# Designing a minibinder against a HIT family protein

The target was a HIT family protein from Ferrovibrio sp.

Target sequence: MTGLPHDDGCIFCKIVKGEALSFKVYEDDLSFAIMDINPFNHGHTLVLSKGHYTNLHEANEDAVAAVARTAKKIAAAVVDAVPNDGVNIVQANGPGAAQSVQHYHLHILPRRLGDNAKLNWSLTPGDHEIIAKQAADIRARL

Starting minibinder sequence: SEEERRRLIMALFRLLEEAVEEDDPELAKRVAKVGNKLVNDGDISPSEIKEIWKQVEEFQAEVEERKRRQ

Here is the predicted structure of the unmutated complex.
Amino acid sequence: MTGLPHDDGCIFCKIVKGEALSFKVYEDDLSFAIMDINPFNHGHTLVLSKGHYTNLHEANEDAVAAVARTAKKIAAAVVDAVPNDGVNIVQANGPGAAQSVQHYHLHILPRRLGDNAKLNWSLTPGDHEIIAKQAADIRARL
Amino acid sequence: SEEERRRLIMALFRLLEEAVEEDDPELAKRVAKVGNKLVNDGDISPSEIKEIWKQVEEFQAEVEERKRRQ
């Protein structure tokens, strides 16, 4: 037992323990990287925290930092290994962000100009009074 | 050979799916362990490939036996 949180029903926990099949790319004390077997684009890679945390809000800072450092290392390798015009790093928390596996992870998503990804959004002019209040409300919660 | 390894990987994926369908988590763990060694270890000798095929055949027999007992 590594002393990290674990959930026996979580597919990512099973993968980390070697109890489910995965194409492993990298592993250290706090992070685990695998290929996404249902990829959006060739080279789609996942970086998992080894410990089970539902999302960013539950993950401790060491887990978040380890995943981020691993993502930087793996993304460099991915963009060297597969044709691409860029890469997204995507981390989803909750159903509104389309989080499907309830275990903290991020995606390394190679991109090509004209691919099918829907990650570009329209910008809309903001209401400066509302924005000012929102900024103050956020500051009050730090 | 690379083709033989590929066929073996495909067989292990199918076995894992079947073990899950039969609600046999202990078999699923054993299949996954063999599959992860095959997929992620760099140097698998011909004798190791033969041994893994033997394990696959044993897993297949276990799945068929469990199906008959439903």

Every structure and outcome below reflects a computer prediction of the interface rather than a laboratory measurement.

## Candidate 1: F13L and K29R

The first candidate combined F13L in the binder's first helix with K29R in its second, and was a predicted loss against the starting design. F13 had rested against target L21 and F23, and K29 against target E19, but the mutant could not be placed reliably on the target. Leucine may have covered the two hydrophobic residues less well than an aromatic ring, although either mutation could have been responsible. The starting design remained the current lead.

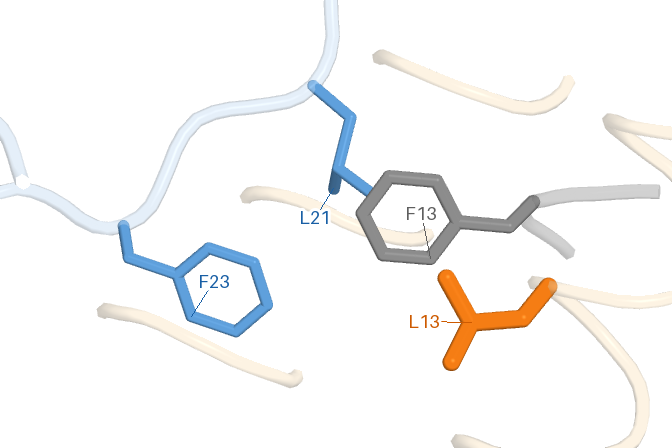
F13L is shown beside target L21 and F23, with the old side chain gray, the new one orange and the target's residues blue. Only one of the repeated predictions is pictured each time, with dashes for its possible hydrogen bonds; the text goes by what most predictions agree on, which may be fewer bonds.

## Candidate 2: F13W

On its own, F13W was expected to hurt. The contacts with target L21 and F23 gave way to an uncertain binding arrangement. Tryptophan is also aromatic and largely nonpolar, so its larger size or different shape was the likelier problem.

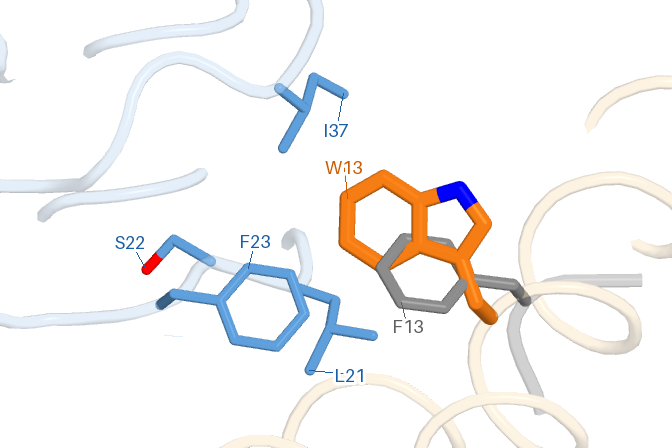
F13W is shown with target L21, S22, F23 and I37.

## Candidate 3: K33Y

K33Y, in the second helix, left the prediction essentially unchanged and was not kept. Lysine had only grazed target G18, and tyrosine did the same. With so little contact, exchanging a positive charge for an aromatic ring apparently mattered little.

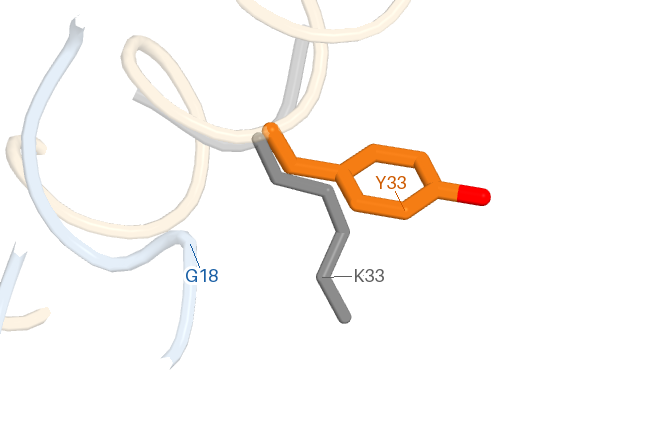
K33Y is shown beside target G18.

## Candidate 4: F13R

F13R brought a predicted loss. Where phenylalanine had lain against target L21 and F23, arginine yielded no dependable model of the complex. A charged group is costly to remove from water, and these nonpolar target side chains probably offered nothing in return.

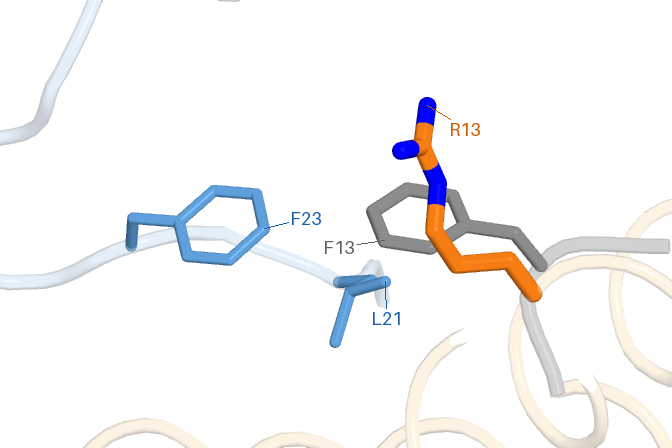
F13R is shown with target L21 and F23.

## Candidate 5: N40T

N40T, in the second helix, was expected to hurt. Asparagine had hydrogen-bonded to the backbone of target loop residues S22 and K24 and leaned against K24; with threonine, the binder's placement became uncertain. The short, branched side chain may have been unable to reach the loop.

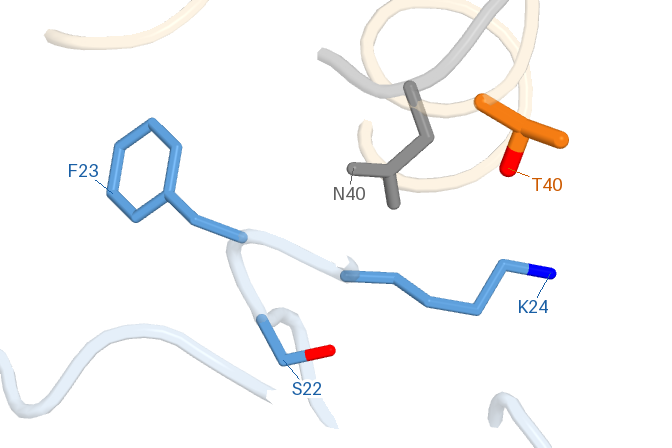
N40T is shown with target S22, F23 and K24.

## Candidate 6: L16E and N40W

Together, L16E and N40W produced a large predicted gain, and this candidate became the current lead. In the first helix, L16 had only brushed target L21, whereas E16 lay against it and hydrogen-bonded to its backbone. A carboxylate is a natural partner for an exposed backbone NH group in a loop.

W40 gave up the hydrogen bond to the backbone of target K24 but kept one to the backbone of S22, and its broad ring met both K24 and the target strand residue F32. Binder I9 also came into contact with target F23. Both the new polar contact and the wider nonpolar surface plausibly contributed, but this candidate could not separate them.

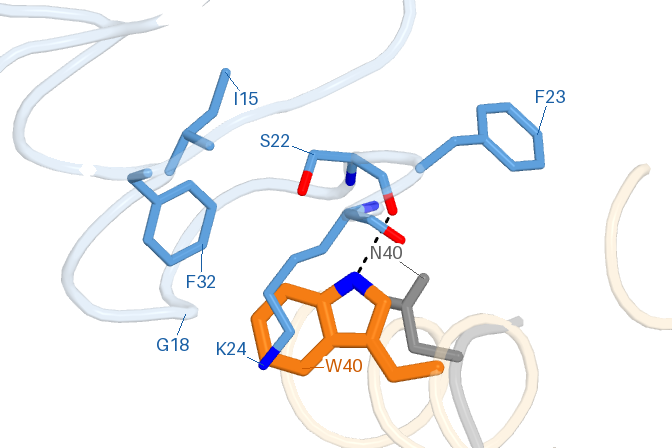
N40W is shown with target I15, G18, S22, F23, K24 and F32.

## Candidate 7: I9F and E16L

Pairing I9F with the reversion E16L was expected to hurt badly. In the current lead, I9 touched target F23 and E16 bonded to the backbone of target L21; the mutant had no trustworthy placement, even with W40 present. Leucine's side chain cannot form a hydrogen bond, which may explain the loss, though the larger residue at binder position 9 could also have interfered.

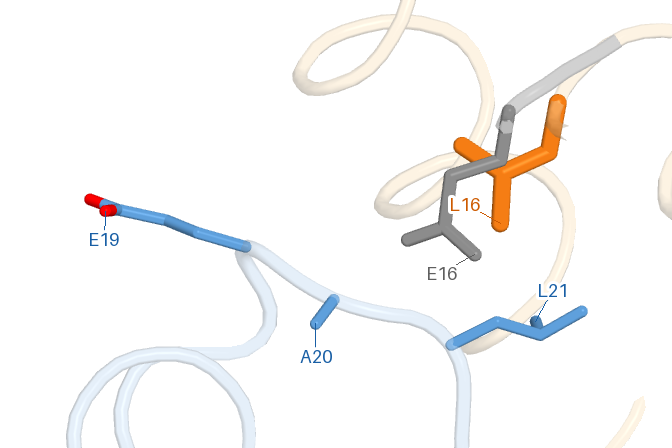
E16L is shown with target E19, A20 and L21.

## Candidate 8: E16K and K33F

E16K with K33F gave a large predicted loss. E16 had engaged the backbone of target L21, while K33 had only skimmed target G18 and E19, and the new contacts could not be modelled with confidence. Since an aromatic residue at binder position 33 had been neutral earlier, suspicion fell mainly on E16K, which reversed the charge and removed a hydrogen bond acceptor.

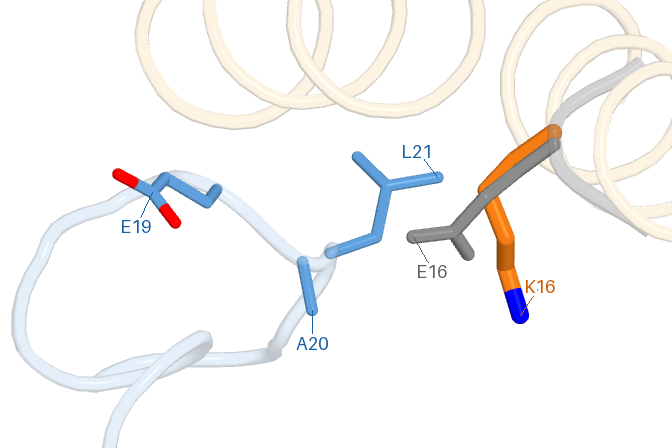
E16K is shown with target E19, A20 and L21.

## Candidate 9: L12F

L12F, in the first helix, was expected to help, and it joined L16E and N40W in the current lead. Leucine had scarcely reached target L21, whereas phenylalanine settled against it. The larger ring probably filled spare room beside this hydrophobic side chain. Binder W40 also gained a further hydrogen bond to target S22, suggesting a small adjustment across the interface.

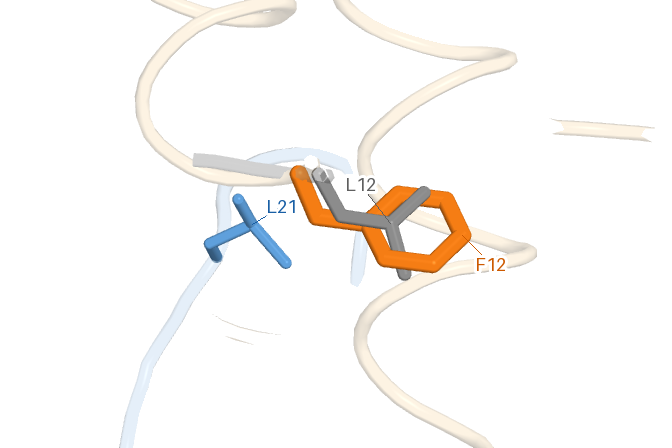
L12F is shown beside target L21.

## Candidate 10: E16A

The single mutation E16A was a predicted loss. Alanine lacked glutamate's hydrogen bond to the backbone of target L21 and kept only marginal contact with that residue, while binder W40 lost its recently gained bond to target S22. Because position 16 changed alone, this was direct evidence that glutamate contributed to the modelled interface, probably through both its reach and its carboxylate.

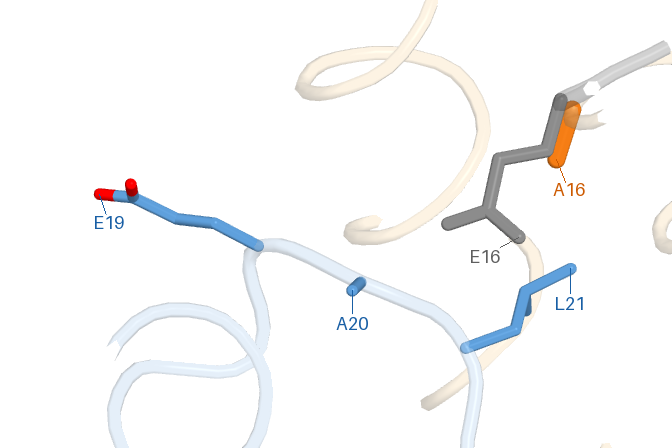
E16A is shown with target E19, A20 and L21.

## Candidate 11: F13E

A large predicted loss followed from F13E. Glutamate hardly met target L21 and F23, which phenylalanine had covered, and the additional bond from binder W40 to target S22 disappeared. Glutamate had suited binder position 16, where it found a backbone partner, but one helical turn away it faced nonpolar side chains that seemed to reject either charge.

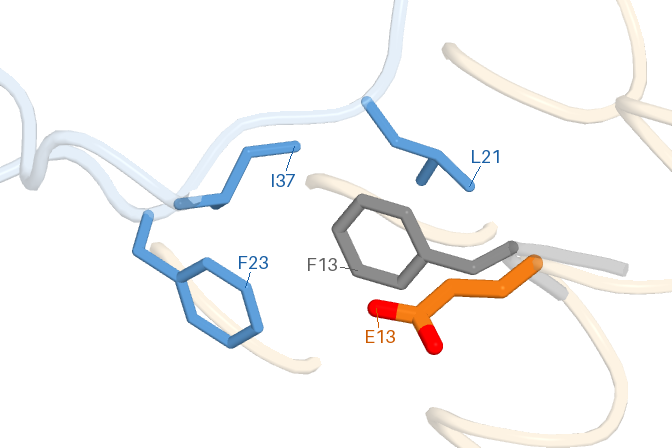
F13E is shown with target L21, F23 and I37.

## Candidate 12: I9L and E16K

The combination of I9L and E16K was expected to hurt greatly. No reliable arrangement replaced the contacts of I9 with target F23 and of E16 with target L21. I9L was the more conservative mutation, and E16K had now appeared in two large losses, so lysine was the likelier cause, although it was never tested alone.

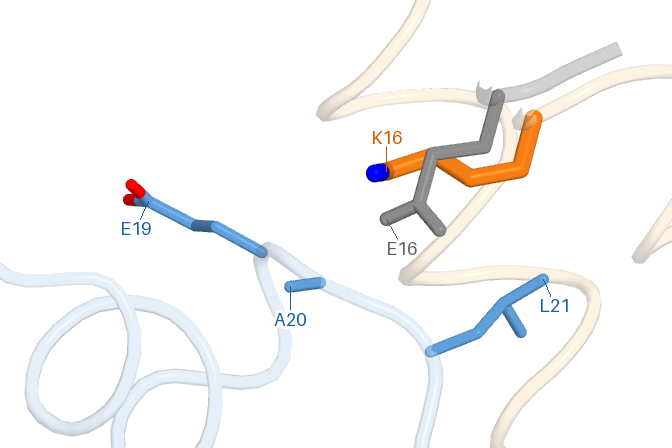
E16K is shown near target E19, A20 and L21.

## Candidate 13: A32F and V39P

A32F and V39P, both in the second helix, amounted to a large predicted loss. Binder A32 had sat against target E19, A20 and L21, and V39 against target F23; the mutant's position on the target was unresolved. Phenylalanine may have overfilled a space suited to a methyl group, and proline, which lacks a backbone NH, may have distorted the helix. Either could have sufficed.

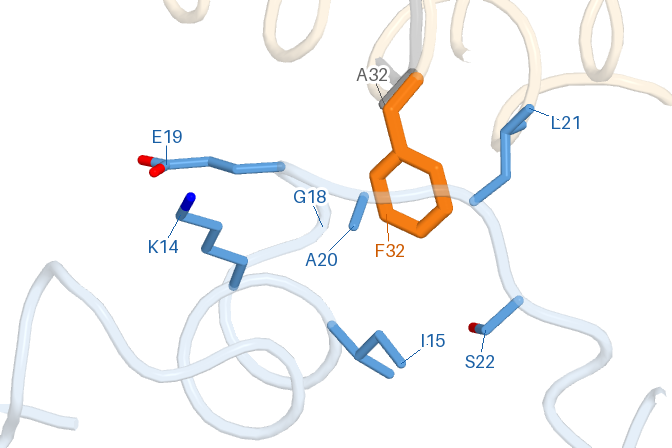
A32F is shown with the variant laid onto the earlier design's pose, near target K14, I15 and G18 through S22.

## Candidate 14: A28I

A28I, in the second helix, was expected to hurt. Both alanine and isoleucine made only glancing contact with target E19, so the local contacts did not explain the result. Elsewhere, binder F12 lost its contact with target L21, hinting that the added bulk shifted how the helices sat.

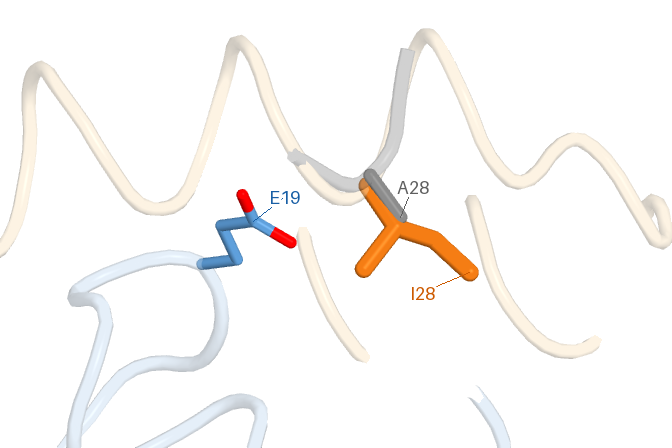
A28I is shown beside target E19.

## Candidate 15: V39L

V39L gave a predicted gain and was carried forward into the current lead. Valine had contacted target F23, while leucine extended across target L21, S22 and F23. Binder K33 also formed a hydrogen bond to the backbone of target K17. Leucine's extra length probably let it follow the loop more closely, and it generally suits a helix better than valine does.

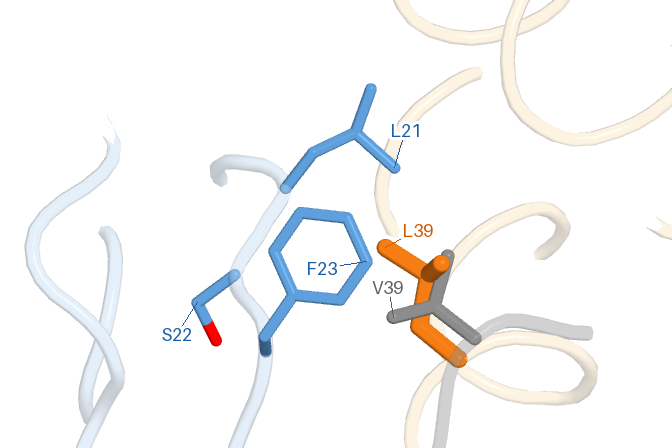
V39L is shown with target L21, S22 and F23.

## Candidate 16: G35A

G35A, in the second helix, resulted in a large predicted loss. Glycine had been just within reach of target L21, and alanine pressed against it, but binder F12 lost its own contact with that residue. The absence of a side chain may have left room for target L21 to nestle between the helices. A new contact at the mutated position was thus no guarantee of a better interface.

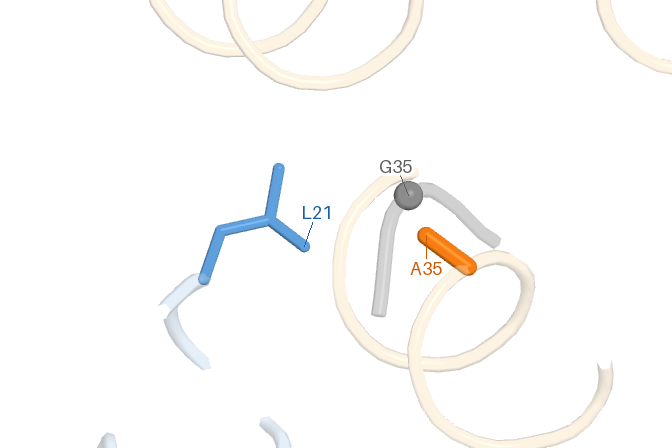
G35A is shown beside target L21.

## Candidate 17: N36Q

N36Q, in the second helix, was expected to hurt severely. Asparagine had hydrogen-bonded to the backbone of target G18, A20 and S22. Glutamine still touched target L21 and bonded to S22, but no longer to G18 or A20. Binder F12 also lost contact with target L21, and binder W40 lost both its contact with target G18 and its bond to the S22 backbone. One extra methylene group apparently put the amide out of register with the loop and disturbed its neighbours.

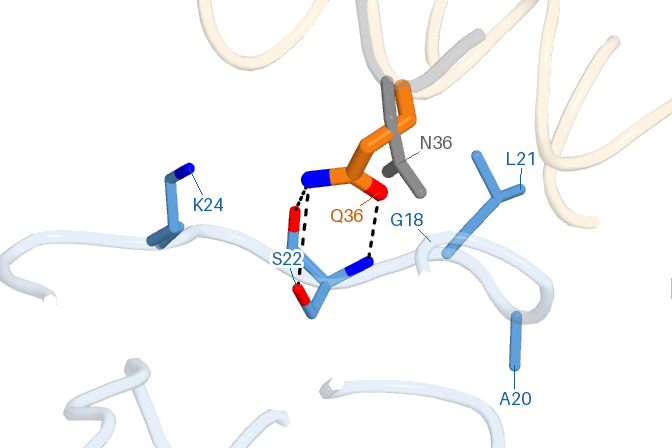
N36Q is shown with target G18, A20, L21, S22 and K24.

## Candidate 18: E16R and G35V

Combining E16R with G35V led to a large predicted loss. E16 had bonded to the backbone of target L21 and G35 had lightly touched the same residue, but no convincing complex emerged for the mutant. Arginine removed an acceptor, and valine added bulk where even alanine had been unfavorable, so both mutations were plausible causes.

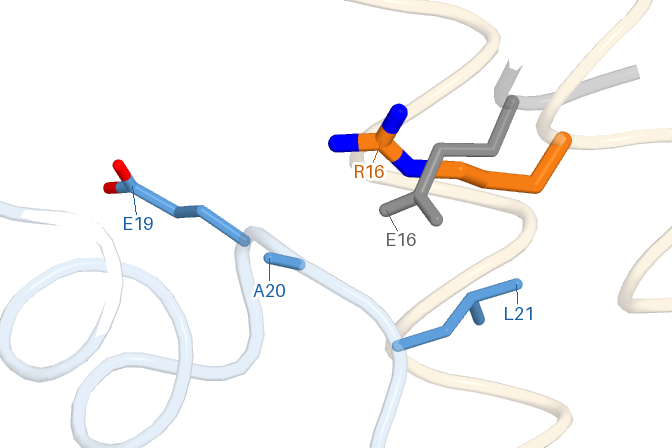
E16R is shown with target E19, A20 and L21.

## Candidate 19: N36V

N36V was a predicted loss. The hydrogen bonds to the backbone of target G18, A20 and S22 vanished, leaving only faint contact with G18, A20 and L21. Valine has no polar side-chain group to replace the amide. Its loss was smaller than glutamine's, perhaps because a compact residue left the surrounding contacts intact.

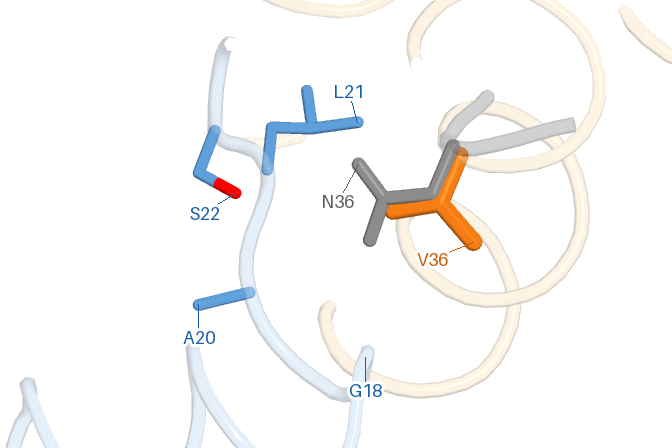
N36V is shown with target G18, A20, L21 and S22.

## The final design

Candidate 15 was the best overall, carrying L12F, L16E, V39L and N40W. It represented a large predicted gain over the starting design, and its interface was modelled with confidence.

Final sequence: SEEERRRLIMAFFRLEEEAVEEDDPELAKRVAKVGNKLLWDGDISPSEIKEIWKQVEEFQAEVEERKRRQ

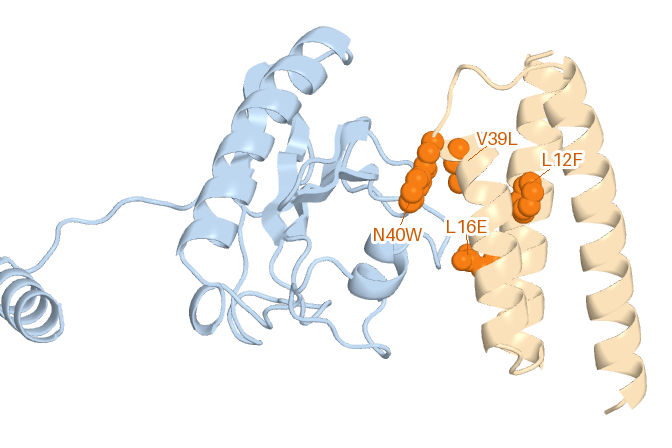
The whole final complex is shown with the target pale blue, the binder pale orange and the side chains that differ from the start as orange spheres.

## What this target wants from a binder

The predictions favored two helices that surrounded the hydrophobic side chains of the target's G18 to K24 loop while hydrogen-bonding to its backbone. On the nonpolar side, they preferred phenylalanine at binder positions 12 and 13 and leucine at 39, which together with I9 covered target L21 and F23. Tryptophan at binder position 40 extended the interface to target F32 and bonded to S22, although its benefit was seen only together with L16E.

On the polar side, they favored glutamate at binder position 16 for the backbone of target L21, and asparagine at 36 for the backbone of target G18, A20 and S22. Small residues were preferred nearby on the binder: glycine at 35, alanine at 28 and, less certainly, alanine at 32.

The predictions argued against a charge or a larger ring at binder position 13, alanine at 16, a longer amide or a nonpolar residue at 36, threonine at 40 and added bulk at 28 or 35. Positive charge at 16 and proline at 39 also looked unfavorable, though both were tested only alongside other mutations.